Mutations in a minibinder designed against a Bacteroidota 3'-5' exonuclease

The starting design was a helical minibinder of 68 residues, modelled with its third and fourth helices against a surface of strands, helices and loops on a 3'-5' exonuclease from Bacteroidota. All structures and outcomes described here were computed, and none was tested experimentally.

Target sequence: MSKRHFIIYDLEATCWRSRAPKRVEVIEIGAVKVNELLEIVDEFCVFVKPTLHPQISKFCTQLTSITQSDVDCAPFFDEAIEAFEDWIDPKVSRAVLMSWGEFDKRQLLTDANLHEIELPWLRYHACLQHHYSRWKGSKNQIGLKSAMELEGLSYAGTQHRAIEDARNMAQLFRVIAEPMDLVNPK

Starting binder sequence: MNLDKMTPSELADFVAENDFSKFSSKEIKENFSPFVVDKLAILAVSLLLKGKEEVIEKIESIIDKFNE

Modelled complex:
């Protein structure tokens, strides 16, 4: 049998303290590859150089710890997303991408559109936040850290870094997947 | 029937027992919410361990049409 896996991922994007109409762009992709036994079997992390607003705000660096130097040395989105796609290897495996919220898929599609790239493999995608919140009976969307606390887990690492969020989502998924009936259908 | 309330196992059985191959993209979008399509995407991976290739192919067809 071919290996199958979940790709649990998170993005960081440009952001500003002051309100101005600026197009947000991806600056970090962090992901973990999780097999059907819910084990992390690989990791991926890349910084991305923004195109429209290449100067990283002080607010963005304070929030994410991503510096101007990190992105200046990074590939642009077209090369970064190609590396991500190669790592996913979607033609060989039936991968499903999983993010916490809806922002990540929308932002990948937005940046792909800017660079005139199609991401057909992104159609196999789930946002865990809505499913988790419904399962808990909450009318409000539960954030990742709060969800981990409700399940008796502590967030490990630095918040707002994509690879750390991806690792923590994988830890949460390992705990909730079976009780939520996500991985053992009859 | 309210598909949104189905567990993933119930949804897998529902897809296995029905034929949506004749549905247009519009008909798929009218019957399957984004919430349900997310569950179907997760099932497309989970069902491989169970060897349920026919159900997986039905799921993939639904997802493909939803995204047309």
């Amino acid at each position: 049998m071919s290996k199958r896996h979940f790709i649990i991922y998170d993005l960081e994007a440009t952001c500003w303290r002051s309100r101005a109409p600026k197009r947000v762009e991806v600056i970090e992709i962090g992901a973990v590859k999780v097999n059907e036994l819910l084990e992390i079997v690989d990791e991926f992390c890349v910084f991305v150089k923004p195109t429209l607003h290449p100067q990283i705000s002080k607010f963005c660096t304070q929030l994410t710890s991503i510096t101007q130097s990190d992105v200046d040395c990074a590939p642009f989105f077209d090369e970064a997303i190609e590396a991500f796609e190669d790592w996913i290897d979607p033609k060989v495996s039936r991968a499903v991408l999983m993010s916490w919220g809806e922002f990540d898929k929308r932002q990948l599609l937005t940046d792909a559109n800017l660079h005139e790239i199609e991401l057909p493999w992104l159609r196999y995608h789930a946002c865990l936040q809505h499913h988790y919140s419904r399962w808990k009976g909450s009318k409000n969307q539960i954030g990742l850290k709060s969800a981990m606390e409700l399940e008796g887990l502590s967030y490990a690492g630095t918040q707002h870094r994509a690879i750390e969020d991806a690792r923590n989502m994988a830890q949460l998924f390992r705990v909730i997947a079976e009780p939520m009936d996500l991985v053992n259908p009859k | 029937m309210n598909l949104d309330k189905m567990t993933p196992s119930e949804l897998a059985d529902f897809v296995a027992e029905n034929d949506f191959s004749k549905f247009s993209s519009k008909e798929i979008k009218e019957n399957f919410s984004p919430f349900v399509v997310d569950k179907l995407a997760i099932l497309a991976v989970s069902l491989l361990l169970k060897g349920k290739e026919e159900v997986i192919e039905k799921i993939e067809s639904i997802i493909d049409k939803f995204n047309e």

On binder helix 3, F35 and D38 lay against the target helix bearing H131, while I42 and V45 covered a largely nonpolar patch around target F6. Helix 4 paired E60 and D64 with target R94 and R123, and helix 1 reached target D181. Each variant was compared with the parent sequence, the best design up to that point.

The first variant, V45→A with D64→S, ranked worse and could not be placed reliably on the target. Binder V45 had rested against target R4, H5, F6 and V96, and D64 had formed a salt bridge with R123 and a hydrogen bond with Y124. Either the lost bulk or the lost charge could have been responsible.

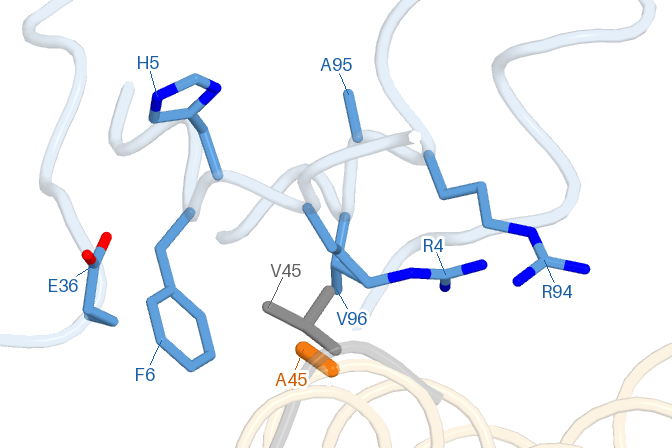
V45→A near target R4, F6 and V96, with the old side chain in gray, the new one in orange and target residues in blue. Only one of the repeated predictions is pictured each time, with dashes for its possible hydrogen bonds; only those that persist from model to model count as bonds in the text.

F35→Y with L47→I ranked better and became the parent sequence. Tyrosine kept an aromatic ring against target H130, H131 and R134, while loop residue 47 moved from target P185 to N184. The binder shifted, gaining a salt bridge from its D4 to R134 but losing the hydrogen bonds from its S9 to D181. Neither mutation could be credited alone.

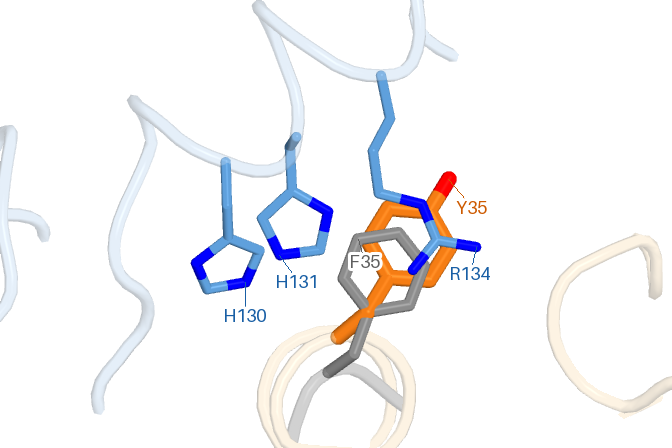
F35→Y beside target H130, H131 and R134.

P8→A with F23→L scored far above the parent sequence, and both were carried forward. In helix 1, A8 retained proline's contact with target D181 and added a backbone hydrogen bond to it, plausibly because alanine has the amide hydrogen that proline lacks. Binder V45 also gained contact with target H5 and F6. Residue 23 had no consistent target contact in either form, although it may have contributed through the fold.

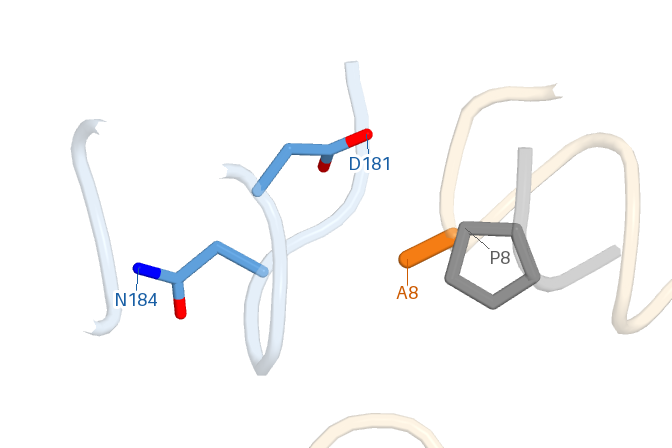
P8→A with target D181 and N184.

With K50→E and D64→M, predicted binding was much weaker. Binder K50 had lain against target R4 and formed a salt bridge with E36, whereas glutamate touched only M1. Methionine kept neither of D64's bonds to R123 and Y124. The binder shifted and A8 left D181, suggesting that at least one of the original charges helped hold it in position.

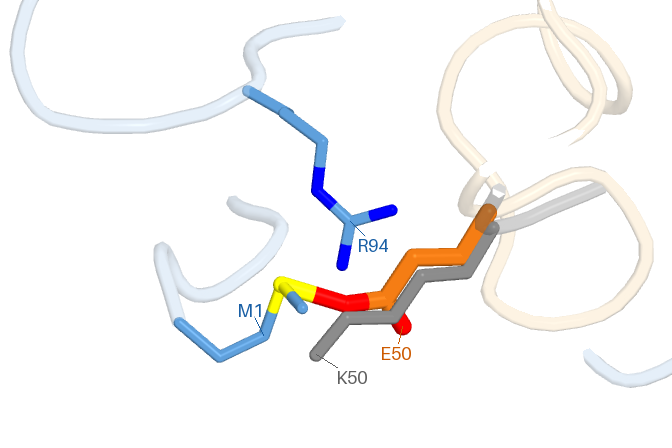
K50→E with target M1 and R94, the old binder superimposed on the new pose.

The variant carrying S9→I and I63→A ranked far worse, and its placement was uncertain. Binder S9 had touched target P185, and I63 had leaned on R123 and Y124. Isoleucine may have crowded the first site, or alanine may have left the second underfilled.

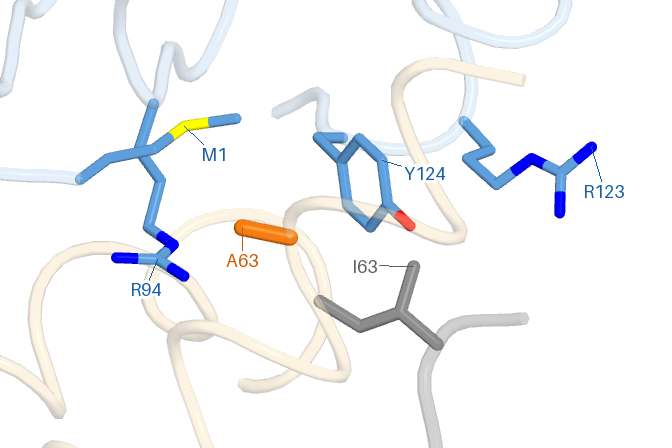
I63→A near target R123 and Y124, the variant superimposed on the earlier design's pose.

K50→R with E53→F scored well below the parent sequence. In a shifted pose, arginine abandoned target E36 for bonds to D181 and the L182 backbone. On helix 4, phenylalanine lay against target V96 and Y124 in place of E53's salt bridge with R94. These new contacts came as A8 lost D181 and binder D38 lost its hydrogen bond to H131, so even a substitution that preserved the charge at 50 did not preserve its partner.

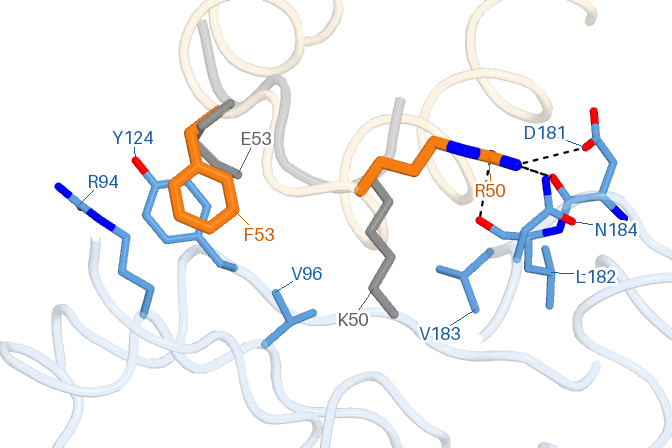
K50→R and E53→F with target R94, V96, Y124 and D181, the old binder superimposed on the new pose.

Predicted binding was greatly reduced by L49→K with I56→W. Binder L49 had only grazed target R4, lysine reached E36, and tryptophan lay against R94 as isoleucine had. These local contacts did not explain the result, although on helix 3 D38 lost its hydrogen bond to target H131 and K39 lost contact with the same residue.

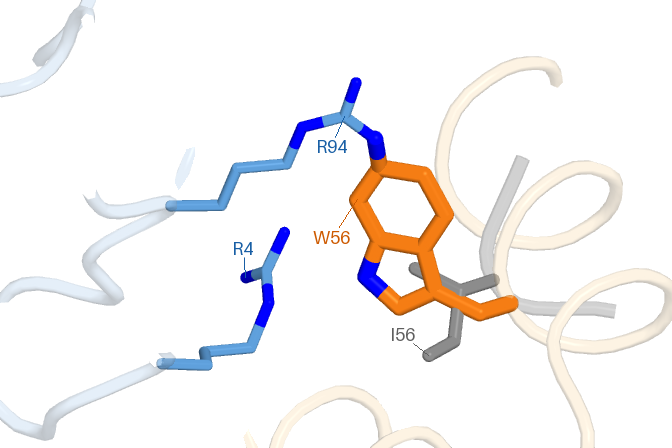
I56→W beside target R4 and R94.

T7→K with L48→I left predicted binding essentially unchanged, and the parent sequence was kept. Binder residue 7 only brushed target D181, even as a lysine of complementary charge. Residue 48 traded its contact with P185 for a glancing one with V183 and N184. Both loop positions appeared peripheral.

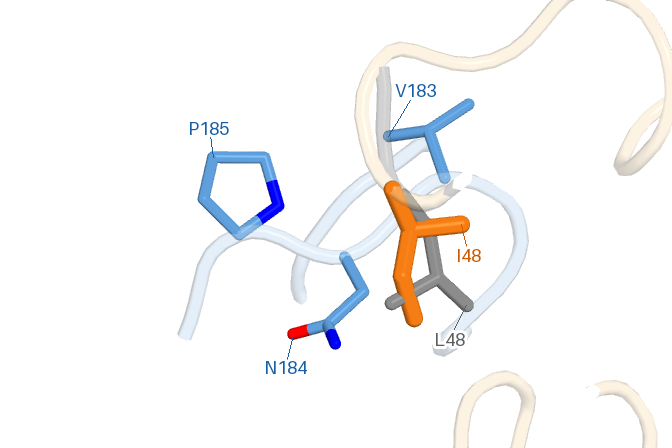
L48→I near target V183, N184 and P185.

E53→D with E60→R also ranked about level, and was not adopted. The shorter aspartate preserved the salt bridge with target R94. Arginine at 60 lost its own bridge but still lay against R94 and Y124, while binder E57 formed a new bridge to R94. The neighbouring acids on helix 4 thus seemed able to compensate.

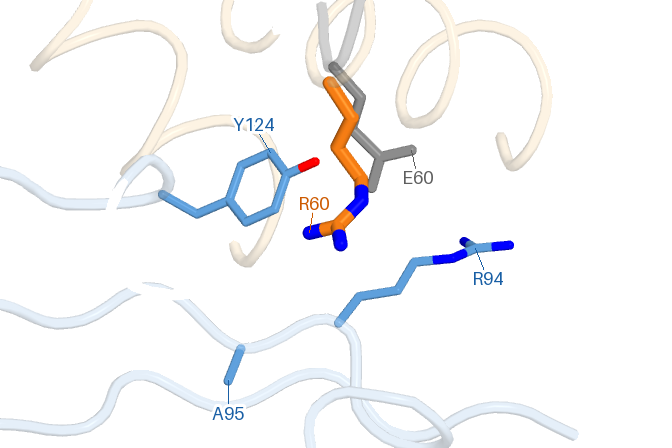
E60→R with target R94, A95 and Y124.

D38→H together with I63→L ranked far worse. Binder D38 had hydrogen-bonded to target H131 and the C127 backbone; histidine stayed close to both but made neither bond. Leucine kept isoleucine's contacts with R123 and Y124, while the binder shifted and A8 left D181. The loss of the small hydrogen-bond acceptor was the likelier cause, though it was not tested alone.

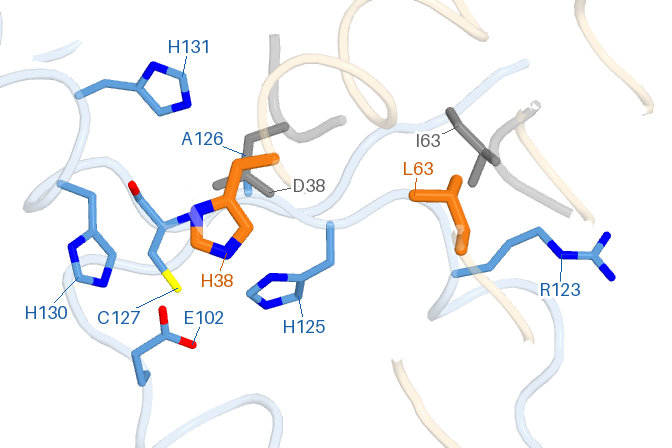
D38→H and I63→L with target R123, A126, C127 and H131.

For V45→E with S46→L, predicted binding was far weaker and no dependable pose emerged. Binder V45 had nestled among target R4, H5, F6, A95 and V96, S46 had touched V183, and both had bonded to R4 through their backbones. A carboxylate probably suited this largely nonpolar site poorly, and leucine may have crowded the adjoining loop.

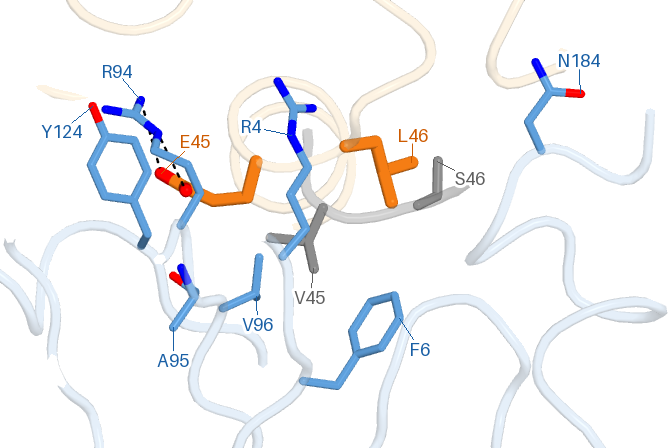
V45→E and S46→L among target R4, F6, A95, V96 and N184.

Y35→R with A41→N scored far below the parent sequence. Arginine hydrogen-bonded to target H130 but brought a positive charge close to R134, which lost its salt bridge with binder D4. On helix 3, A41 had scarcely met target V96, Y124 and H125; asparagine pressed against the first two and bonded to the H125 backbone. Binder D38 lost its bond to C127, and I63 left R123. Repulsion, crowding or both may have contributed.

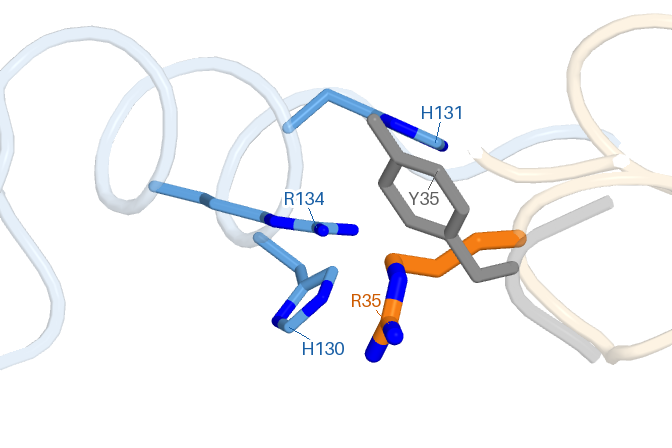
Y35→R beside target H130, H131 and R134.

The combination of A41→T and I47→P sharply reduced predicted binding. Threonine made fuller contact with target V96, Y124 and H125, and proline moved residue 47 from E36 to V183. Binder D38 lost its hydrogen bond to H131, and V45 lost H5 and A95. Extra bulk at 41 may have displaced helix 3, or proline may have constrained the following loop.

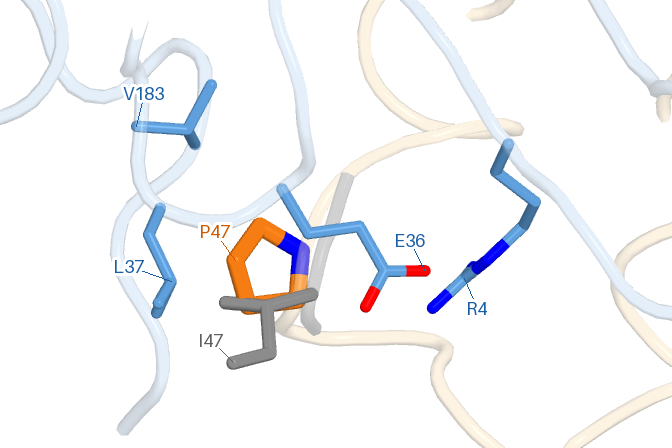
I47→P with target R4, E36, L37 and V183.

K39→T with I56→D ranked much worse, and its position on the target was unresolved. Binder K39 had lain along target H131, and I56 against R94. Both replacements offered less nonpolar surface, and the chance for aspartate to pair with R94 did not rescue the variant.

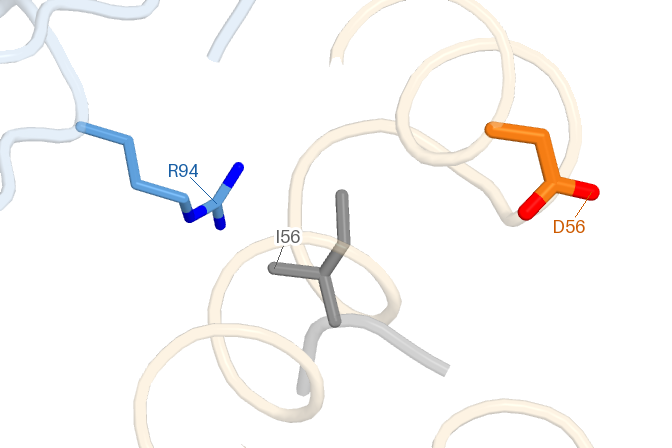
I56→D near target R94, the variant superimposed on the earlier design's pose.

Y35→Q with D38→V gave much weaker predicted binding, again without a reliable pose. Glutamine removed the binder's ring from target H130, H131 and R134, and the valine side chain could not reproduce D38's hydrogen bonds. Both mutations affected the same part of the interface, and their effects could not be separated.

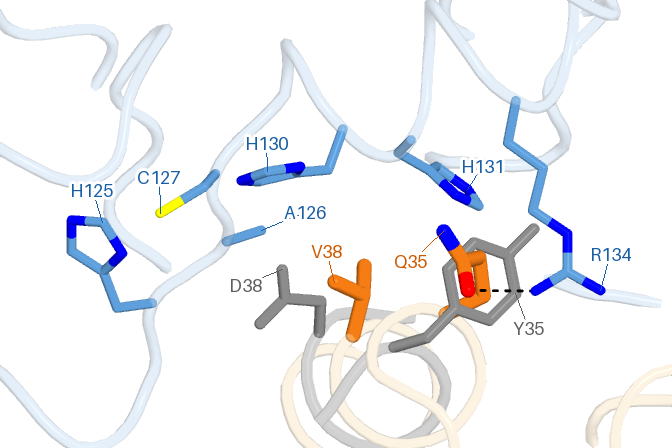
D38→V and Y35→Q near target C127, H130, H131 and R134.

Y35→F with A41→N scored far below the parent sequence. Phenylalanine kept tyrosine's contacts with target H130, H131 and R134, while asparagine again pressed into V96 and Y124 and bonded to the H125 backbone. Binder K39 left H131, and I63 left R123. Since every enlargement of residue 41 accompanied a large decline, crowding there was a reasonable inference, although a role for the tyrosine hydroxyl was not excluded.

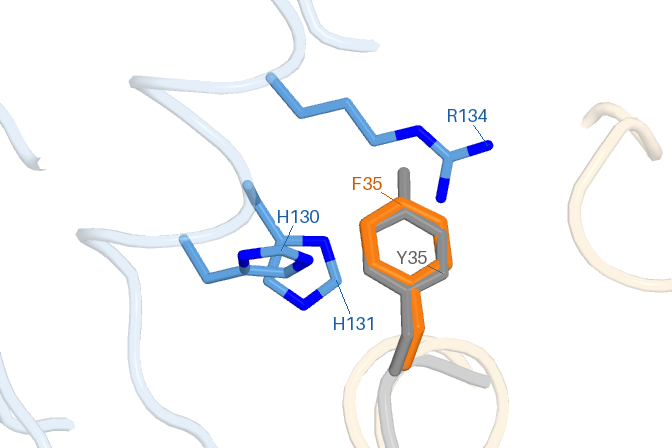
Y35→F beside target H130, H131 and R134.

The best design overall carried P8→A, F23→L, F35→Y and L47→I. It ranked far better than the starting design, and its interface was predicted with confidence.

Final binder sequence: MNLDKMTASELADFVAENDFSKLSSKEIKENFSPYVVDKLAILAVSILLKGKEEVIEKIESIIDKFNE

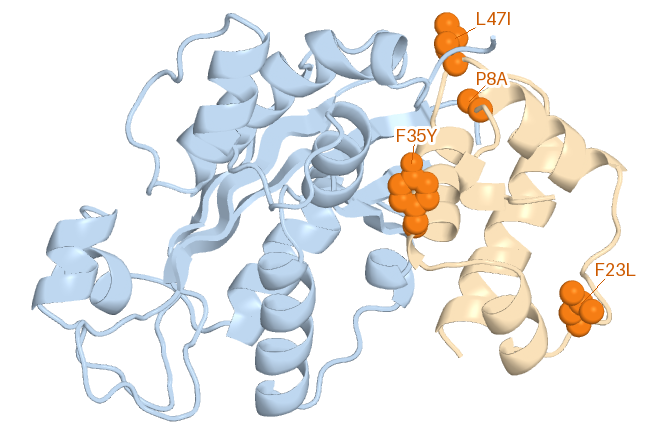
The final complex, with the target in pale blue, the binder in pale orange and side chains that differ from the start as orange spheres.

Because mutations came in pairs, the preferences of individual positions remained inferences. On binder helix 3, the predictions favored an aromatic ring at 35 against target H130, H131 and R134, aspartate at 38 bonding to C127 and H131, lysine at 39, a small alanine at 41, and hydrophobic I42 and V45 over the target strands. They also favored alanine at 8 with its backbone bonded to target D181, a small serine at 46, and lysine at 50 paired with E36. Helix 4 did best with isoleucines at 56 and 63, aspartate at 64 facing target R123, and acids near R94, whose exact placement seemed flexible. The predictions argued against bulk at 41, positive charge at 35, shrinking or charging 45, and replacing D38, K50 or D64, even where the new side chain made contacts of its own.